# Nanobody mutants against the toxin RelG

The target is the bacterial toxin RelG: MFQVIYTAKALKSLSKLDKTQARLIVAWIEKNLVNSSNPRFTGKNIKGDLADWRYRVGNYRILCHIIDQTITIEVVNIGHRKDIYK

The starting nanobody, numbered sequentially along its chain, is: QWQLVESGGGLVQAGGSLRLSCTASGFTLSDLNTGWYRQTAGNEREWVAAIFNIGIPLYADSVKGRFTISRDNAKNTVYLQMNSLKPEDTAVYYCAAGPPFYRRFLEVYDYWGQGTPVTVSS

Co-folded model of the target and the binder:
Amino acid sequence: MFQVIYTAKALKSLSKLDKTQARLIVAWIEKNLVNSSNPRFTGKNIKGDLADWRYRVGNYRILCHIIDQTITIEVVNIGHRKDIYK
Amino acid sequence: QWQLVESGGGLVQAGGSLRLSCTASGFTLSDLNTGWYRQTAGNEREWVAAIFNIGIPLYADSVKGRFTISRDNAKNTVYLQMNSLKPEDTAVYYCAAGPPFYRRFLEVYDYWGQGTPVTVSS
């Protein structure tokens, strides 16, 4: 079962979002990713050094690094789809 | 120099309540994730609750509905209100703070308190 960690960058990104949206995104992560057995069942592979997987929650994107060796999903960044490449 | 200090532990009857405090000096808790962990003899520390820098609380299933985590930024203090206590809640309770949040891997937190013991008698 995969654990989820939030990096310092991810937590900082959450602090910049509307509080209601941040709560919904965290609730989604907690429901869908924490203790998951197949974290790649949803989402999409992405090209990046720090993040290799992406999930969608409405107009928001959750960028993750999925680490099979430690059975860990590392939430690296969270942002609106318009801002995530900045 | 930094410090985290827990207080509020003690002996309480089953069904009772306690409020734990975790006060920081030398750094600001509202910039960090703060978590409560507990440990019984011979076991690893178990995650209990966390409050993110943005004020979002999370709870372990075993304490949902009974425990409430909160933060008072003016006092640089995080609280754990523990209601409807059970003998199974007997443990040493530790607070920890850091930028990342981890449930299972505790060695990465920057700041740890010394622990406050809680005993729940039947």
């Amino acid at each position: 079962m995969f654990q989820v960690i939030y990096t310092a960058k991810a937590l900082k990104s959450l602090s910049k979002l509307d509080k209601t949206q941040a709560r919904l995104i965290v609730a989604w992560i907690e429901k869908n990713l924490v203790n998951s057995s197949n974290p790649r069942f949803t989402g999409k592979n992405i090209k990046g050094d720090l993040a290799d997987w992406r999930y969608r929650v409405g107009n928001y994107r959750i960028l993750c690094h999925i680490i099979d060796q430690t059975i860990t999903i590392e939430v690296v960044n969270i942002g609106h789809r318009k801002d995530i490449y900045k | 120099q930094w410090q985290l200090v827990e207080s509020g532990g003690g002996l309480v009857q089953a069904g009772g309540s306690l409020r734990l405090s975790c006060t920081a000096s030398g750094f600001t808790l509202s910039d960090l994730n703060t978590g409560w962990y507990r440990q019984t003899a011979g076991n690893e520390r178990e995650w209990v609750a966390a409050i993110f820098n943005i004020g979002i609380p999370l709870y372990a299933d075993s304490v949902k509905g009974r425990f409430t985590i909160s933060r008072d930024n003016a006092k640089n203090t995080v609280y754990l209100q523990m209601n409807s206590l059970k003998p199974e809640d007997t443990a040493v309770y530790y607070c920890a703070a850091g930028p990342p949040f981890y449930r299972r891997f505790l060695e990465v937190y920057d700041y740890w308190g010394q622990g406050t013991p809680v005993t729940v008698s039947s």

All structures and outcomes here are computed predictions, and none has been confirmed by experiment.

## 1. R103A

The R103A mutant is built from the starting nanobody and is predicted to be the weaker binder. In the parent sequence, R103 of CDR3 forms a salt bridge with target E30 and rests against target V34. Alanine has neither the charge nor the reach for these contacts, which may be why the mutant cannot be placed reliably on RelG. R103 stays.

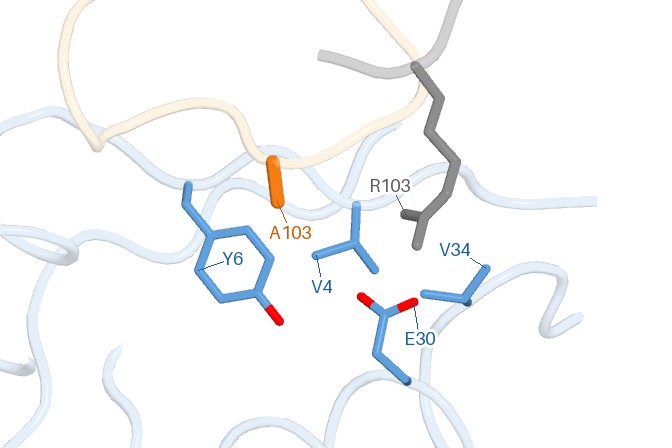
R103A laid onto the parent's pose, with the old side chain in gray, the new one in orange, and target V4, Y6, E30 and V34 in blue. The close-ups each come from a single predicted structure, whose polar contacts are dashed; the text goes by what most predictions agree on, which may be fewer bonds.

## 2. R104S

As far as predicted binding goes, R104S is detrimental. This CDR3 arginine lies against Q3, in a strand of the target, and with serine the model finds no convincing arrangement of the complex. The arginine makes no salt bridge, so its value may lie in the packing surface that a long side chain offers. The mutation is dropped.

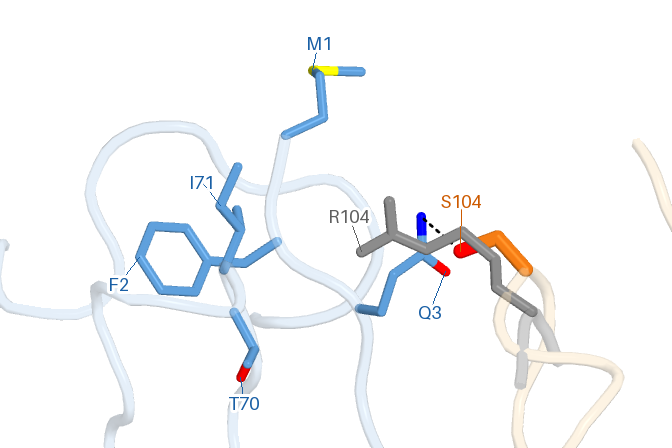
R104S with target M1, F2, Q3, T70 and I71.

## 3. F52A

According to the structural model, F52A decreases binding to the target. F52, in CDR2, contacts target Y6 on a strand and target L11 and L14 on a helix. An aromatic ring suits such a hydrophobic patch, and a methyl group probably leaves much of it uncovered. The mutant's position on RelG is uncertain, and F52 is kept.

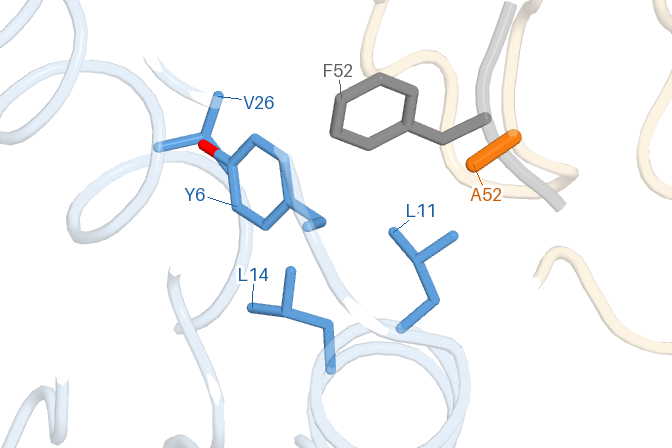
F52A with target Y6, L11, L14 and V26.

## 4. L58S

For the L58S mutant, the predicted strength of binding shrinks. L58 of CDR2 leans on E30 in a target helix. Although glutamate ends in a charge, its methylene groups can pack against a hydrophobic neighbor. Serine is probably too short and polar for that role, and no dependable bound structure emerges. The parent sequence is unchanged.

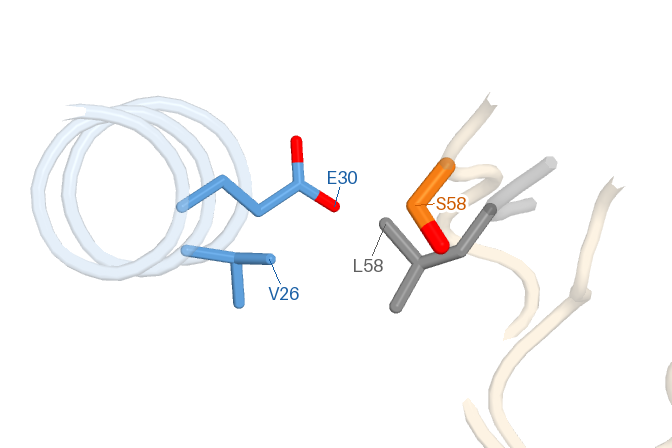
L58S with target V26 and E30.

## 5. P100R

The P100R mutant is predicted to bind more strongly than the parent sequence. The CDR3 proline only grazes target Y6, T7, A8 and L11, whereas arginine settles against T7, in a target loop. Nearby, binder Y102 gains contacts with target Q3 and V4, although binder F52 loses target L14.

Arginine reaches farther than proline and restricts the backbone less, so the benefit could come from the new contact, a better seated loop, or both. P100R joins the parent sequence.

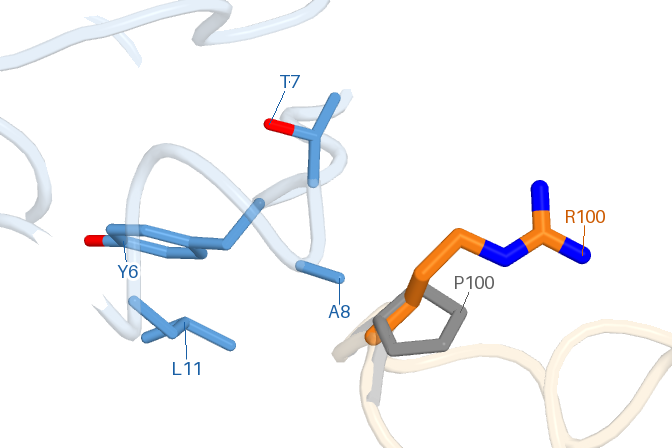
P100R with target Y6, T7, A8 and L11.

## 6. R103F

For modelled binding, R103F is highly detrimental. Phenylalanine could in principle cover target V34 as the arginine does, but it cannot replace the salt bridge to target E30, and the mutant has no well-defined placement. Together with R103A, this suggests that bulk does not make up for a missing polar partner. R103 is retained.

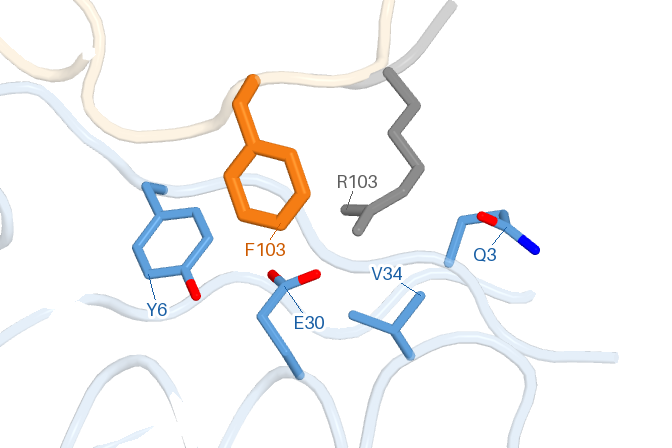
R103F laid onto the parent's pose, with target Q3, Y6, E30 and V34.

## 7. I56D

The model indicates that I56D greatly decreases binding. I56, in CDR2, sits against A22, R23 and V26 on a target helix. Aspartate might look like a partner for R23, but the other two residues are nonpolar, and burying a carboxylate against them is likely to be costly. The prediction gives no trustworthy complex, and the mutation is discarded.

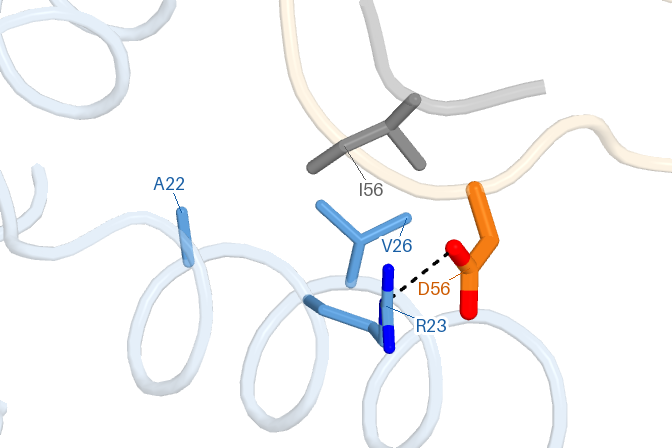
I56D with target A22, R23 and V26.

## 8. N33R

With N33R, the computed strength of binding falls. N33 belongs to CDR1 and makes only glancing contact with target L11. A long, charged arginine may be hard to accommodate beside that leucine, although the mutant is placed too uncertainly to show a specific clash. It is not carried forward.

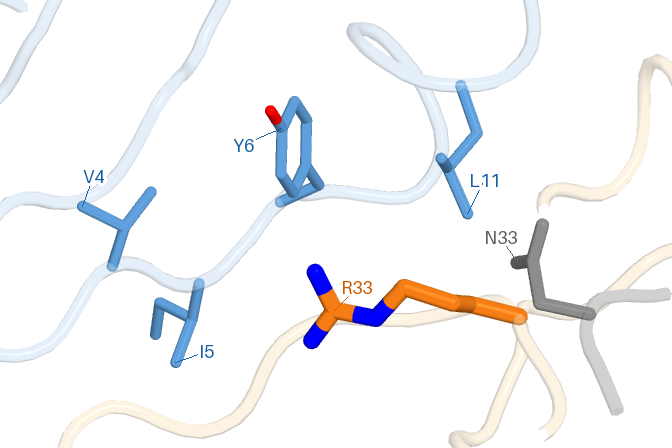
N33R with target V4, I5, Y6 and L11.

## 9. N33S

Built from the same parent sequence, the N33S mutant is expected to be the stronger binder. Serine, like asparagine, only brushes target L11. The visible difference lies elsewhere, as binder F52 regains its contact with target L14.

Read alongside N33R, this suggests that a small residue here leaves room for the neighboring hydrophobic surfaces to meet. The parent sequence now carries N33S and P100R.

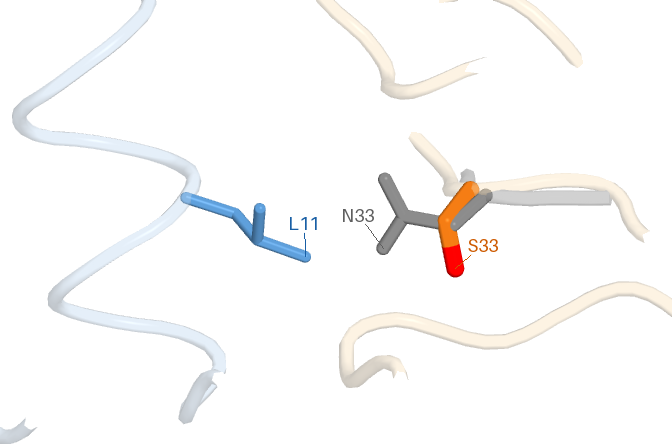
N33S with target L11.

## 10. L58I

In terms of predicted binding, L58I is strongly detrimental. Both leucine and isoleucine lie against target E30, so the contacts do not explain the loss. Isoleucine branches closer to the backbone, which might disturb the local fit of CDR2. Even a swap between isomers can matter, and L58 stays.

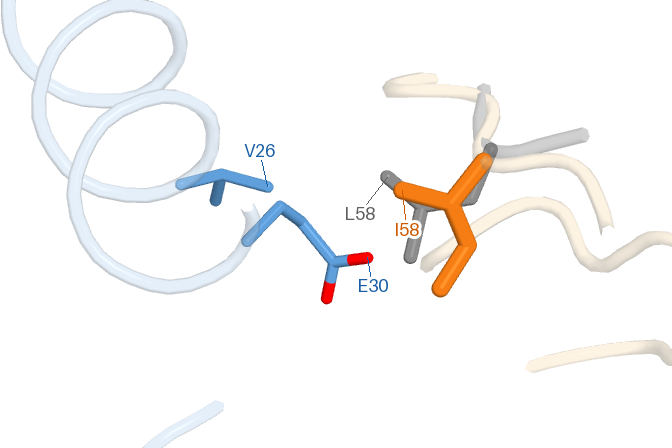
L58I with target V26 and E30.

## 11. I56T

According to the model, I56T sharply decreases binding. Where isoleucine fits against target A22, R23 and V26, threonine merely skims R23 and V26. It keeps the branched shape but is smaller and more polar. Since aspartate also fares badly, this helix face appears to favor a substantial hydrophobic side chain. I56 remains.

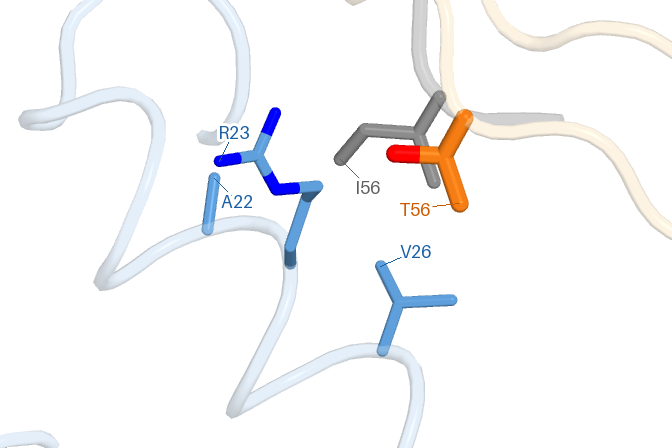
I56T with target A22, R23 and V26.

## 12. R100P

For the R100P mutant, predicted binding weakens greatly. In the current parent sequence, R100 contacts both T7 and A8 of the target, and restoring proline leaves the nanobody without a reliable docking position. The reversal agrees with mutant 5 and indicates that S33 does not make the arginine dispensable. R100 is kept.

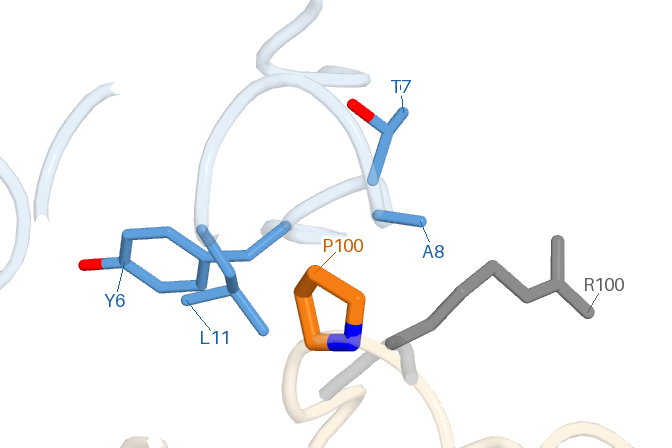
R100P laid onto the parent's pose, with target Y6, T7, A8 and L11.

## 13. G55Q

The G55Q mutant is modelled as a weaker binder than the parent sequence. G55, in CDR2, has no consistent contact with RelG, and glutamine adds only a faint one with target R23. The contacts offer no clear cause. Glycine can adopt backbone angles that strain other residues, so it may help shape the loop between binder I54 and I56. G55 stays.

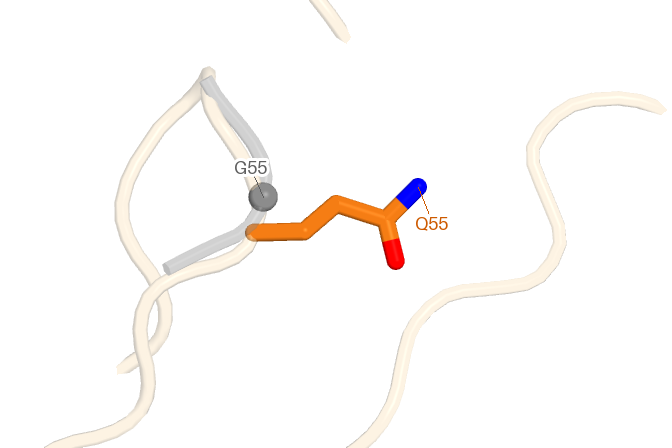
G55Q, with no target residue near enough to be drawn.

## 14. R103M

As far as computed binding goes, R103M is very detrimental. Methionine resembles the long, flexible stem of arginine but lacks the charged tip that pairs with target E30, and the model cannot settle on a bound structure. A nonpolar chain again seems insufficient here, even one that might reach target V34. The mutation is dropped.

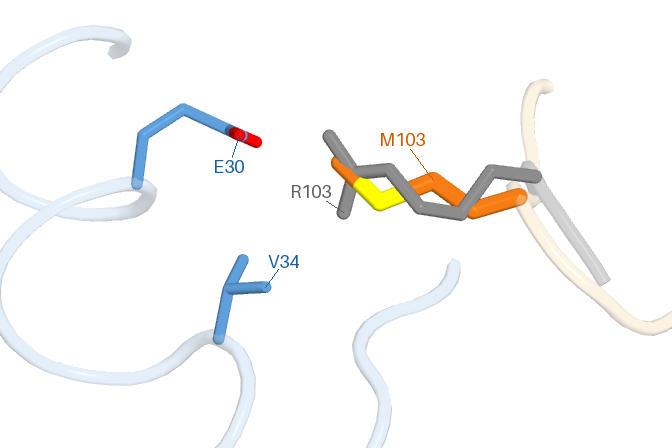
R103M with target E30 and V34.

## 15. Y102S

The structural model predicts that Y102S greatly increases binding. The CDR3 tyrosine lies across Q3, V4 and I5 of the target strand. Serine keeps the contact with I5 and forms a hydrogen bond to the backbone of V4. In addition, binder F105 now meets target Q3 and I5, and binder L58 reaches target V26.

A plausible reading is that removing the bulky ring lets CDR3 fit more closely along the strand, with F105 taking over some of the packing. Y102S joins N33S and P100R in the parent sequence.

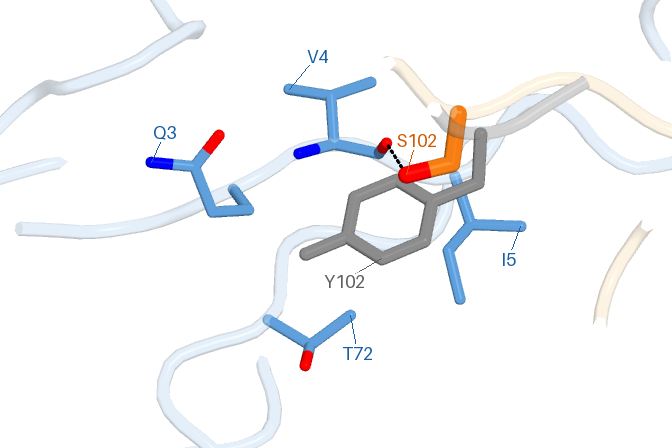
Y102S with target Q3, V4, I5 and T72.

## 16. V108M

With V108M, the expected strength of binding shrinks. Either residue at this CDR3 position touches target I5, but the surroundings change. Binder R100 gains target A8, while binder S102 loses its hydrogen bond to target V4, and binder L58 and F105 lose target V26 and T72, respectively. The longer methionine may nudge the nanobody out of its close fit. V108 is retained.

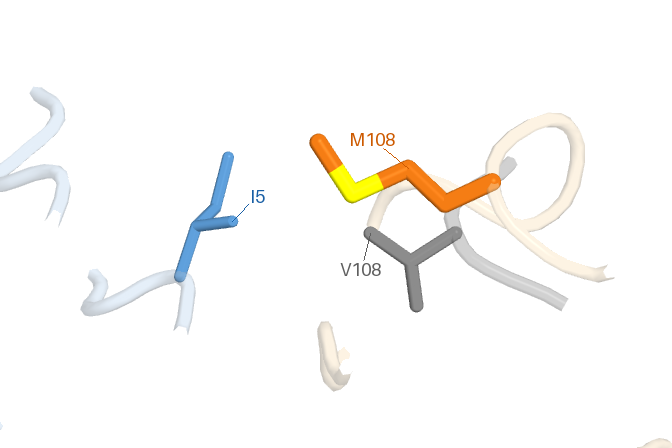
V108M with target I5.

## 17. F101W

The F101W mutant is predicted to bind far more weakly than the parent sequence. F101, in CDR3, rests on target Y6, and their backbones share a hydrogen bond. Tryptophan preserves both interactions, so the contacts leave the large drop unexplained. The bigger ring may simply fit less well in the available space. F101 stays.

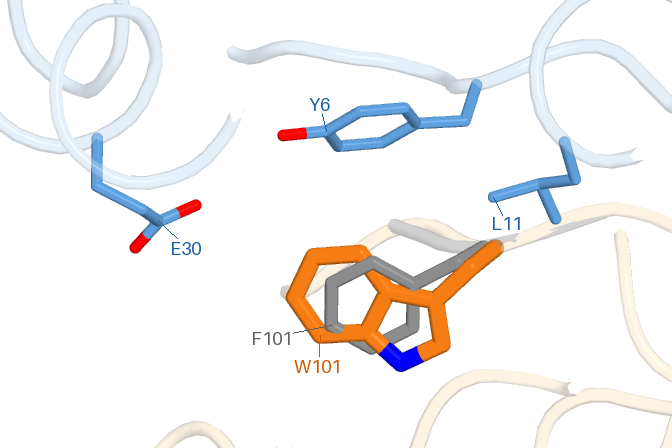
F101W with target Y6, L11 and E30.

## 18. R103H

For predicted binding, R103H is about neutral. Histidine replaces the salt bridge to target E30 with a hydrogen bond and maintains contact with target V34, while binder R100 picks up target A8.

Alanine, phenylalanine and methionine, each tried in an earlier parent sequence, have no side-chain hydrogen bond donor. The comparison suggests that E30 needs a polar partner, though not necessarily a salt bridge. With no clear gain, the parent sequence keeps R103.

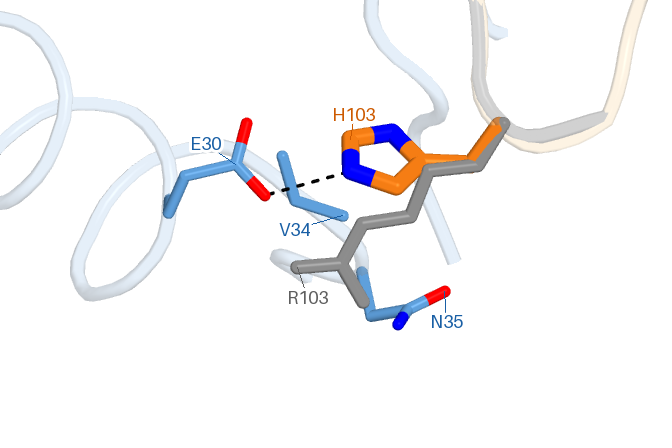
R103H with target E30, V34 and N35.

## 19. P99E

According to the model, P99E leaves binding essentially unaffected. Proline and glutamate at this CDR3 position both make only marginal contact with target T7, A8 and L11, which may be why so large a chemical change is tolerated. Binder L58 loses target V26 without evident cost. The mutation is not adopted.

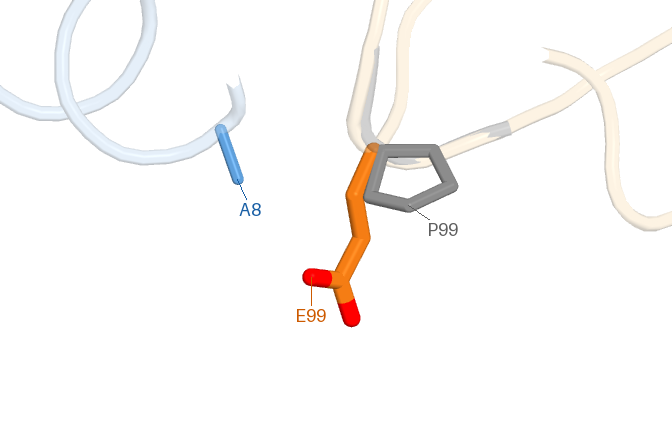
P99E with target A8.

## The final design

The best design is mutant 15, which carries N33S, P100R and Y102S. Its interface is modelled with confidence, and it is predicted to bind far better than the starting nanobody.

Its sequence is: QWQLVESGGGLVQAGGSLRLSCTASGFTLSDLSTGWYRQTAGNEREWVAAIFNIGIPLYADSVKGRFTISRDNAKNTVYLQMNSLKPEDTAVYYCAAGPRFSRRFLEVYDYWGQGTPVTVSS

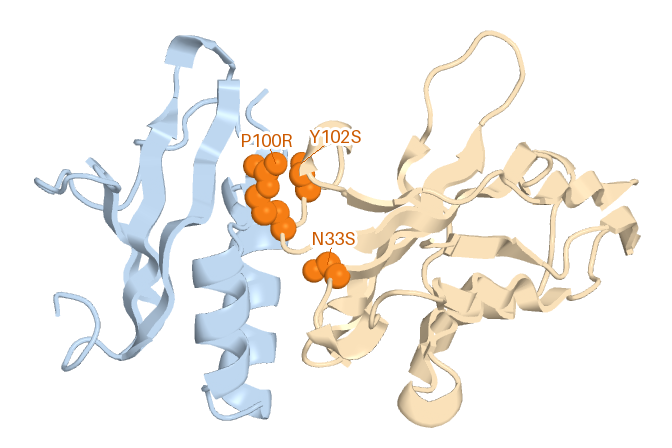
The final complex, with RelG in pale blue, the nanobody in pale orange, and the side chains that differ from the start as orange spheres.

## What RelG wants from a binder

Against the target's helices, the predictions favor a hydrophobic CDR2. Binder F52 covers target L11, L14 and V26, along with Y6 on the strand. Binder I56 meets target A22, R23 and V26, and binder L58 lies on target V26 and E30. Binder I54, which is never varied, touches target S15 and makes a backbone hydrogen bond with target K19.

Along the target's first strand and the loop after it, they favor a closely fitting CDR3. This means phenylalanine at 101, pairing with the backbone of target Y6, and a small polar serine at 102, bonding to the backbone of target V4. Long arginines at 100 and 104 reach target T7 and Q3, respectively. Hydrophobic binder F105 and V108 share target I5, with F105 also covering target Q3 and T72. Binder position 103 does best with a polar partner for target E30, either arginine or histidine.

Among binder positions with little direct contact, the predictions favor serine at 33 and glycine at 55, and accept proline or glutamate at 99. They argue against nonpolar residues at 103, polar ones at 56, proline at 100, and short side chains at 52, 58 or 104. They also disfavor extra bulk at 33, 55 and 102, as well as the seemingly conservative L58I, F101W and V108M, which suggests that shape matters here alongside chemical class.